Substitutions in a minibinder designed against a halobacterial DUF2237 protein

The target was a DUF2237 domain-containing protein from Halobacteria.

Target sequence: MSEDPGASDRGGRSEPDERAESNERGDRNVYGTELQPCSTDPMTGFLRDGCCRRVESDRGRHEICAVMTEEFLEFSKAQGNDLVSPNPEFDFPGLEPGDRWCLCLGRWLEAEEAGCAPPVVLEATHEAVLRDVEPDLLREYEYEYEYEYEYEPDS

Starting minibinder sequence: QSEQEKLLIEYERLLRDVREARSPYDAQHVFRLVHLAKKMRENGLTRDADRLFDEYWDIVEEKAR

In silico complex, binder last:
Amino acid sequence: MSEDPGASDRGGRSEPDERAESNERGDRNVYGTELQPCSTDPMTGFLRDGCCRRVESDRGRHEICAVMTEEFLEFSKAQGNDLVSPNPEFDFPGLEPGDRWCLCLGRWLEAEEAGCAPPVVLEATHEAVLRDVEPDLLREYEYEYEYEYEYEPDS
Amino acid sequence: QSEQEKLLIEYERLLRDVREARSPYDAQHVFRLVHLAKKMRENGLTRDADRLFDEYWDIVEEKAR
Repeated sequence: MSEDPGASDRGGRSEPDERAESNERGDRNVYGTELQPCSTDPMTGFLRDGCCRRVESDRGRHEICAVMTEEFLEFSKAQGNDLVSPNPEFDFPGLEPGDRWCLCLGRWLEAEEAGCAPPVVLEATHEAVLRDVEPDLLREYEYEYEYEYEYEPDS
Repeated sequence: QSEQEKLLIEYERLLRDVREARSPYDAQHVFRLVHLAKKMRENGLTRDADRLFDEYWDIVEEKAR
């Protein structure tokens, strides 16, 4: 007679809970899908891996992927957040308009309050941002890709 | 005099610069923090690197209040 079903053989196997929990933390974006890279040129991310991850030691929450504008760069520098000056000793090339960067969440919010927040790439923005920022607000800043779908060579 | 000693000196220098800065947060300090922490971990100072992150952000948060 068949079976069945019961494929249980186990040798009871138990893993420490800490390991299991660390494995559960795939990074997701504000859509709840896999977090996409923000930028690898310039290389961004608190861990310098191109992604705006949630990192426990990163209390600046560099979790929001923004597209730099001249206005934001100038404003933020004037507020004491210098994203323009190159610092090659520490692997920072200086940002220009159009570059994507994982911004400190507080600095993005400061710029939003002042009316000059940069657009946000939502698929590259970590879902943790939603704990502090209303989804509707983020959507107002969603970056609109400009498609150059004419004969652009792949270069 | 060792590589670890040099990194710990830079640790203290970074924290001093952050305390003396007028702005609570400056990305330029975070670039130094991330680079320093990476080098500290590569040289066996992983616990100190984690502590650097905590101390840095404690200072930033105190200044932002």

All structures and outcomes here were computed rather than measured, so each ranking is a prediction of binding drawn from a modeled interface.

The first candidate carried F53→H, in the binder's third helix, and ranked worse than the starting design. The phenylalanine had only grazed target F46 and S57. Histidine lay against S57 and hydrogen-bonded to its backbone, but no longer reached F46. The new bond evidently did not make up for the change, perhaps because a polar ring is costly to shield from water at a site that suits a nonpolar side chain. The starting design remained the current lead.

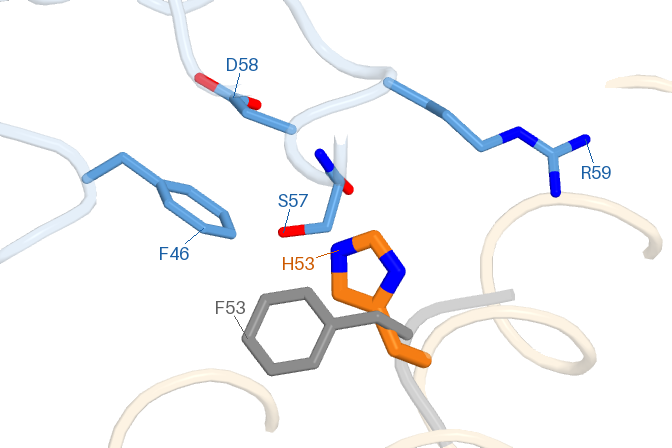
F53→H beside target F46, S57, D58 and R59, with the old side chain in gray, the new one in orange and the target's residues in blue. These views use one predicted model apiece and draw its polar contacts as dashes; the text counts only contacts that most of the models share.

Combining F31→N, R32→Y and V34→S in the second helix gave a candidate that ranked far worse, with no reliably modeled placement on the target. In the current lead, binder F31 had rested against target F92 and W101, binder R32 against target F90, and binder V34 against target F46. This face of the helix thus met a set of aromatic rings. Small polar residues at 31 and 34 would cover those rings poorly, a plausible cause of the decline, although the three substitutions were not tested separately.

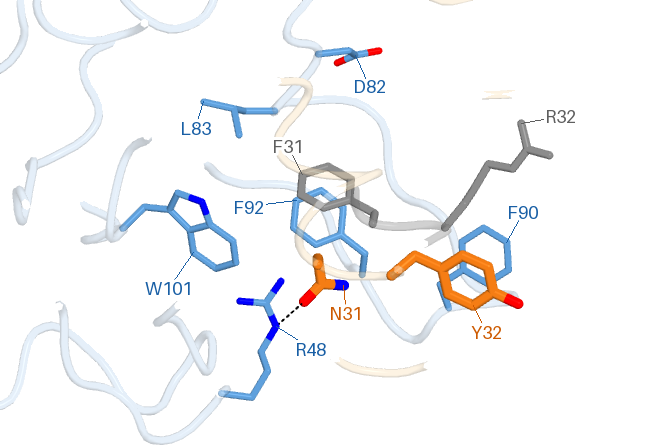
F31→N and R32→Y near target R48, L83, F90, F92 and W101.

A candidate with Y25→H, Q28→R and F31→Y also ranked far worse, and its position on the target was uncertain. Binder Y25, in the loop before the second helix, had been lodged among target H62, N81, C104 and R107, hydrogen-bonding to H62 and, through its backbone, to R107. Binder Q28 had formed hydrogen bonds with target N87 and the backbone of target D82 and S85. Histidine has less reach than tyrosine, arginine lacks glutamine's ability to accept a hydrogen bond, and tyrosine at 31 adds a hydroxyl near aromatic rings. Any of these could have contributed.

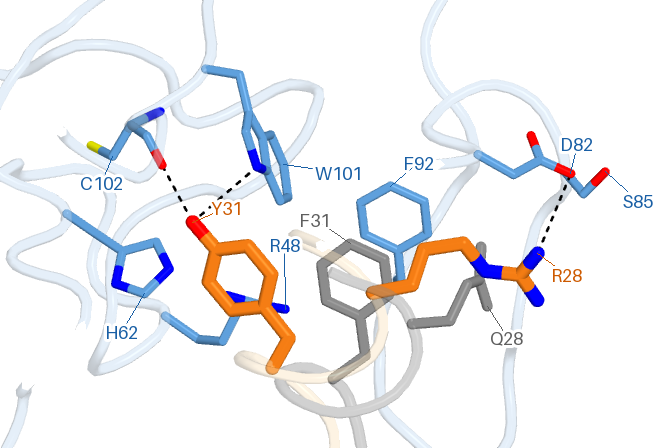
F31→Y and Q28→R with target R48, H62, D82, S85, F92 and W101.

With P24→W alone, the design ranked far better. Proline at this loop position had made no lasting contact with the target, whereas tryptophan lay against target G106 and R107. Binder A27 meanwhile lost its contact with target L83. A broad indole ring can cover the surface exposed by a glycine and lie along an arginine side chain, but removing proline also frees the backbone next to binder Y25, and either effect could have helped. This candidate became the current lead.

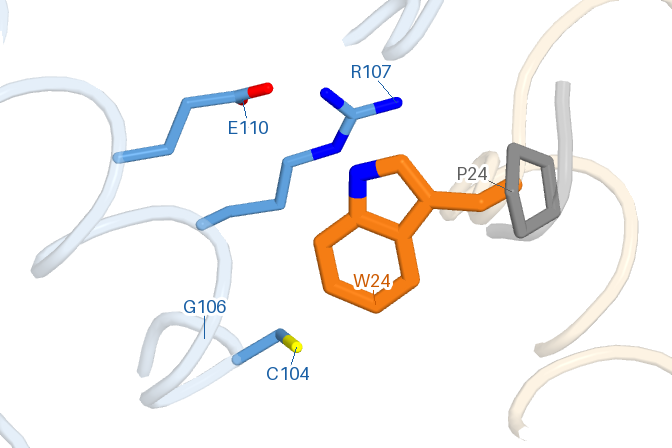
P24→W beside target C104, G106, R107 and E110.

The substitutions R22→P, D26→N and F53→I together ranked better. Binder position 22 made no persistent target contact before or after. In the same loop, binder N26 kept the aspartate's hydrogen bond to the backbone of target D82 and added one to the backbone of target G80. An amide can donate to a carbonyl as a carboxylate cannot, and it avoids placing negative charge near D82. Binder I53 still touched target S57, though not F46. Elsewhere, binder V30 met target F46, and binder D54 and W57 gained hydrogen bonds to target R59 and S57, respectively. The credit could not be divided, and all three substitutions were carried forward.

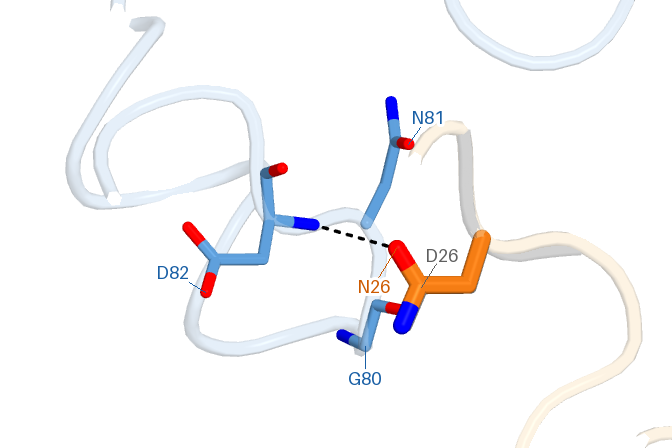
D26→N next to target G80, N81 and D82.

Introducing R32→F, H35→I and E61→W produced a design that ranked far worse than the current lead. Binder F32 stayed against target F90, but binder I35 touched target D91 instead of F90, setting a nonpolar group beside an acid. In the third helix, binder W61 lay along target R59 and hydrogen-bonded to its backbone, in place of the glutamate's salt bridge. Binder S23 gained a hydrogen bond to the backbone of target Q79, while binder N26 lost its hold on target G80 and D82. That loss, far along the chain from the substitutions, suggested that the binder had shifted on the target.

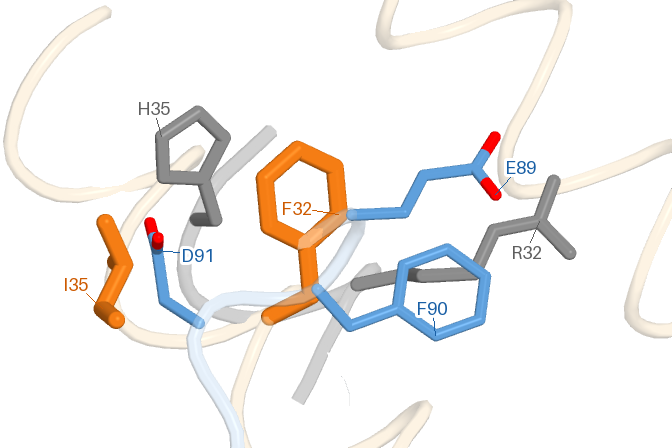
H35→I and R32→F beside target E89, F90 and D91.

The single substitution D58→L left the ranking essentially unchanged. The aspartate, in the binder's third helix, had formed a salt bridge with target R59, which leucine only brushed. Binder I53 also lost contact with target S57. The salt bridge therefore appeared dispensable, possibly because exposed ion pairs compete with water and binder E61 offered R59 another acidic partner. The current lead was kept.

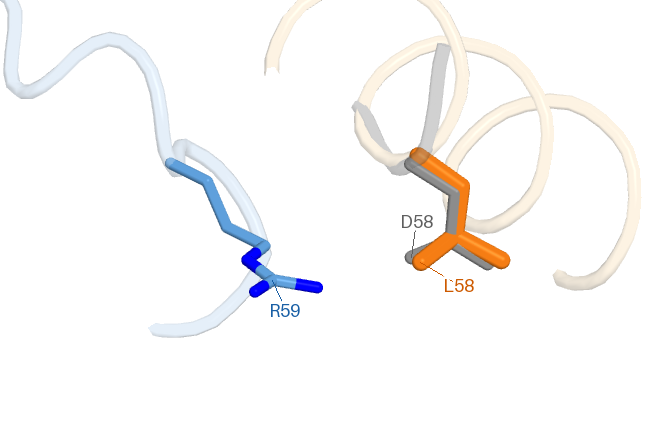
D58→L next to target R59.

A candidate bearing W24→H likewise ranked about level with the current lead. The tryptophan had covered target C104, G106 and R107, yet histidine made no sustained contact at all. Binder S23 lost a hydrogen bond to the backbone of target G80, and binder E61 settled against target R59. The contacts did not readily explain the tie. It suggested that the earlier gain at position 24 might have owed more to removing proline than to the surface buried by the indole. W24 was retained.

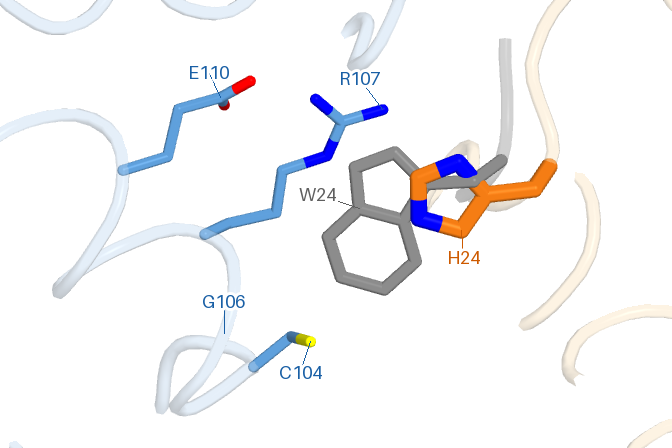
W24→H beside target C104, G106, R107 and E110.

When P22→R and W24→P were combined with T46→D, the design ranked worse. Binder positions 22 and 46 had no regular contact with the target in either form. The restored proline made a backbone hydrogen bond to target R107 but gave up the tryptophan's broad contact. Its neighbor, binder Y25, lost both its hydrogen bond to target H62 and its contact with target N81, and binder S23 switched its hydrogen bond from target G80 to Q79. This was consistent with proline at 24 holding the loop in a less suitable shape, though the other substitutions may have played a part.

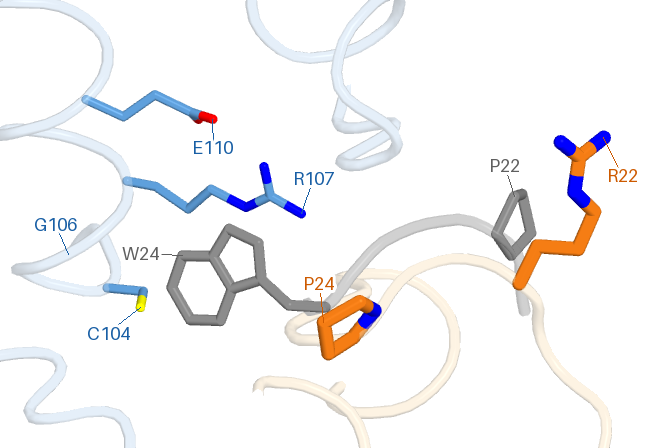
W24→P and P22→R, shown with target C104, G106, R107 and E110.

For D58→T, the ranking was about the same as that of the current lead. Threonine made only marginal contact with target R59, and binder D54, one helical turn away, formed a salt bridge with that arginine instead. With both leucine and threonine tolerated, position 58 seemed to need no charge while other acids were within reach of R59. The substitution was not carried forward.

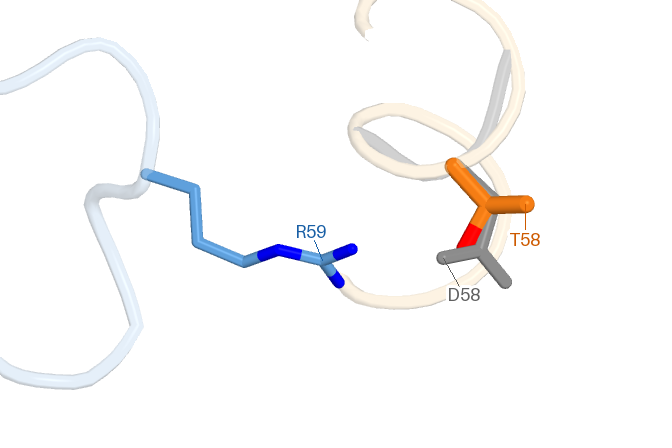
D58→T next to target R59.

The pair Y25→R and E61→Y ranked far worse. Binder R25 kept the backbone hydrogen bond to target R107 and formed a salt bridge with target E110, but it brought its positive charge close to R107 and abandoned the tyrosine's contacts with target H62, N81 and C104. The loop loosened around it, as binder S23 and N26 lost hydrogen bonds to target G80 and binder W24 left target G106. Binder Y61 traded the salt bridge with target R59 for side-chain contact and a hydrogen bond to its backbone. New contacts at binder F31, H35 and I53 did not compensate. The vacated tyrosine site and the charge repulsion were likely causes, but the effect of Y61 could not be separated from them.

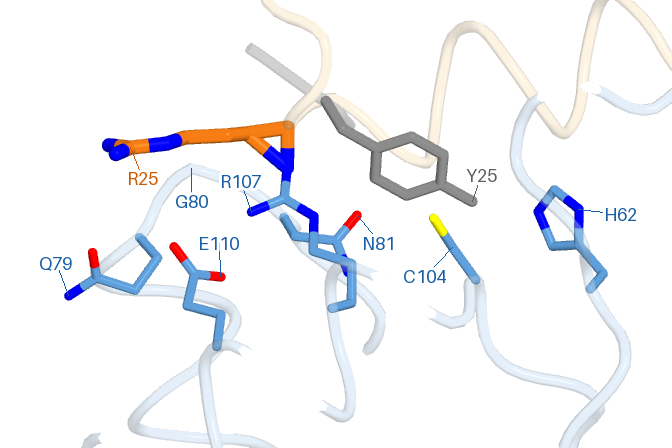
Y25→R among target H62, N81, C104, R107 and E110.

Another candidate combined N26→M, D58→Y and E61→D and ranked far worse, yielding no trustworthy model of the complex. Methionine could not supply the side-chain hydrogen bonding available to binder N26 at the backbone of target G80 and D82. The other two substitutions removed one acidic partner of target R59 and shortened another. Since position 58 had tolerated other residues, the changes at 26 and 61 were the more natural suspects, although tyrosine at 58 was never tested alone.

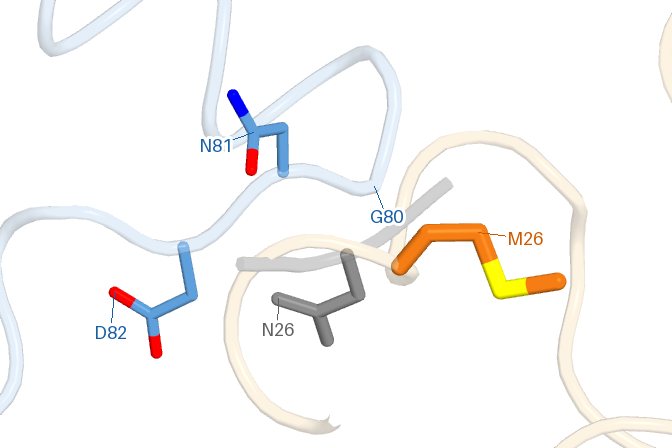
N26→M, with the variant laid onto the earlier design's pose, beside target G80, N81 and D82.

Q28→W together with W57→R ranked far worse as well, and the binder could not be placed with confidence. In the current lead, binder W57 stretched from the third helix across target D58, R59, G60 and H62 and hydrogen-bonded to the backbone of target S57. Arginine would replace that flat ring with a flexible positive group near target R59. At position 28, a bulky indole would be unlikely to reproduce the glutamine's hydrogen bonds to target D82, S85 and N87. Either change might have been enough to unsettle the interface.

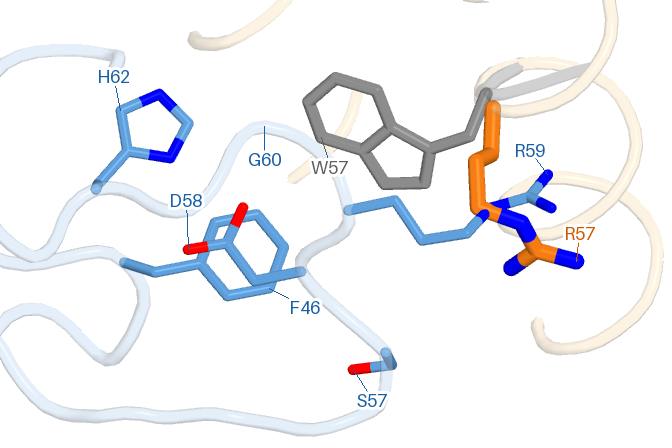
W57→R, overlaid on the earlier design's pose, with target F46, S57, D58, R59, G60 and H62.

The candidate with S23→K and F31→L ranked better. Binder K23 gave up the serine's hydrogen bonds to target G80 and R107 and lay along target Q79 and G80. Binder L31 kept the contacts with target F92 and W101 and also reached target F90, while binder E61 drew closer against target R59. A branched aliphatic side chain may have fitted among the three aromatic rings more easily than a rigid phenyl group, but the gain could be assigned only to the pair. Both substitutions entered the current lead.

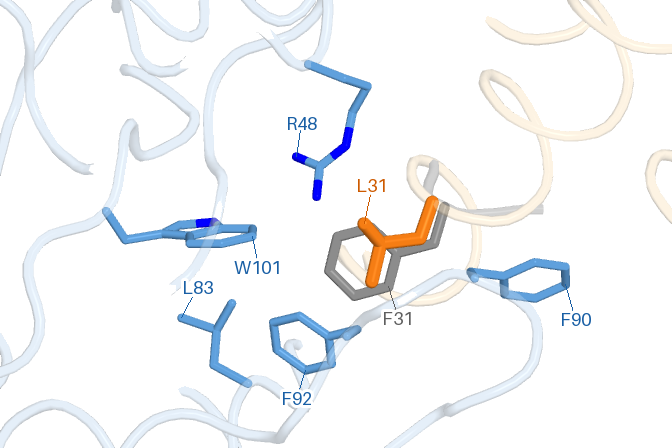
F31→L among target R48, L83, F90, F92 and W101.

E61→Q made no appreciable difference to the ranking. Glutamine still lay against target R59, with a hydrogen bond replacing the salt bridge. A neutral polar side chain of the same length thus seemed sufficient here, so loss of charge alone was unlikely to account for the earlier declines involving position 61. The current lead kept its glutamate.

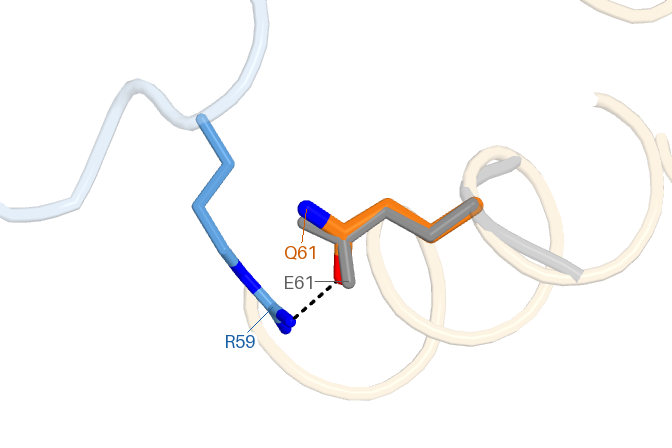
E61→Q next to target R59.

A design containing Y25→F and A27→V ranked worse. Binder F25 preserved the ring's contacts with target H62, N81, C104 and R107, but without a hydroxyl it lost the hydrogen bond to H62. Binder V27, at the start of the second helix, touched target L83 and made a backbone hydrogen bond to target N81, just as alanine had. However, binder Q28 eased away from target D82, binder L31 from target W101, and binder E61 from target R59. The missing hydroxyl, a slight displacement of the helix by the larger valine, or both could explain the result.

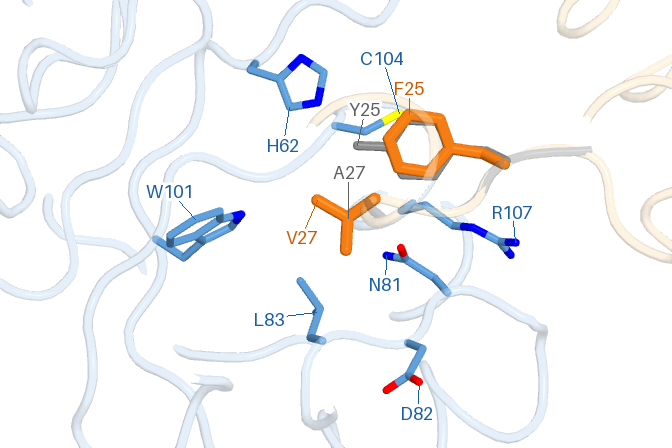
Y25→F and A27→V with target H62, N81, L83, W101, C104 and R107.

With K23→H, N26→H and W57→E, the candidate ranked far worse and had no dependable binding geometry. The substitutions affected both the binder loop lying over target Q79, G80 and D82 and the tryptophan spanning target S57 to H62. Histidine at 26 might not match the spacing of the asparagine's hydrogen bonds, and glutamate at 57 would cover less surface while bringing negative charge near target D58. Replacements of W57 with either charge had now accompanied large declines, though always alongside other substitutions.

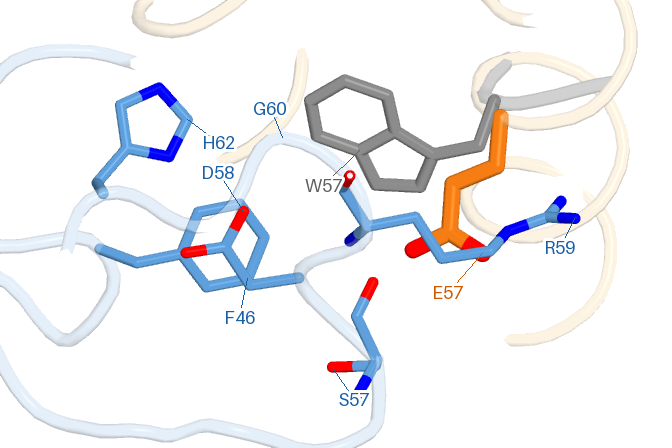
W57→E, superimposed on the earlier design's pose, with target F46, S57, D58, R59, G60 and H62.

On its own, L31→Y ranked worse than the current lead. The tyrosine still touched target F92 and W101, but it lost target F90 and reached target R48 instead. A longer, rigid side chain ending in a hydroxyl probably suited this aromatic cluster less well than compact, nonpolar leucine, which was retained.

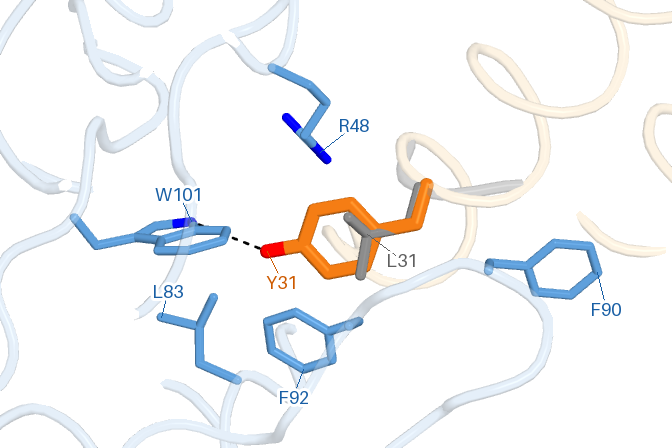
L31→Y among target R48, L83, F90, F92 and W101.

The best design overall carried R22→P, S23→K, P24→W, D26→N, F31→L and F53→I. It ranked far better than the starting design, and its interface was predicted with confidence.

Final minibinder sequence: QSEQEKLLIEYERLLRDVREAPKWYNAQHVLRLVHLAKKMRENGLTRDADRLIDEYWDIVEEKAR

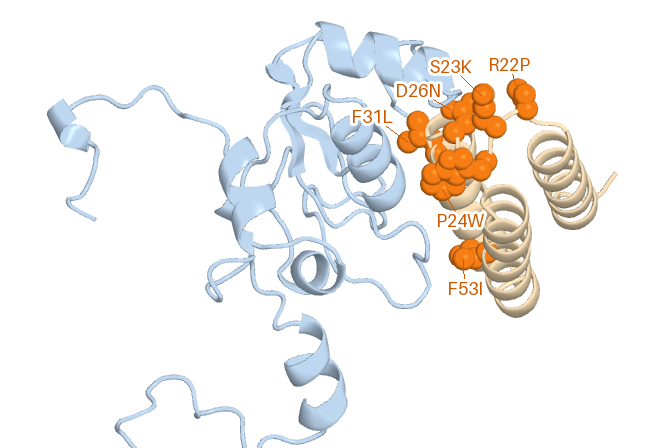
The whole final complex, with the target in pale blue, the binder in pale orange and the side chains that differ from the start as orange spheres.

Taken together, the predictions favored a binder that engaged this target through a loop and the two helices following it. In the loop, they favored tyrosine at binder position 25, with its ring among target N81, C104 and R107 and its hydroxyl available to target H62. Amides at binder positions 26 and 28 suited the exposed backbone of target G80, D82 and S85, with alanine at 27 against target L83. Position 24 did better with tryptophan than with proline, although histidine served about as well, and lysine at 23 was accommodated along target Q79 and G80.

On the second helix, the predictions favored nonpolar side chains facing the target's aromatic residues: leucine at binder position 31 against target F90, F92 and W101, and valines at 30 and 34 against target F46, with binder R32 and H35 flanking target F90. On the third, they favored keeping tryptophan at 57 across the target loop from S57 to H62, a nonpolar residue at 53, and glutamate or glutamine at 61 beside target R59. Neither the salt bridge from binder D58 nor that from binder E61 was individually needed.

The clearest features to avoid, each compared in isolation, were proline at binder position 24, tyrosine at 31 and histidine at 53. The predictions also disfavored designs that replaced Y25, put bulky residues at 26 or 28, made the second helix's contact face polar, or charged position 57, although that evidence came only from combined substitutions.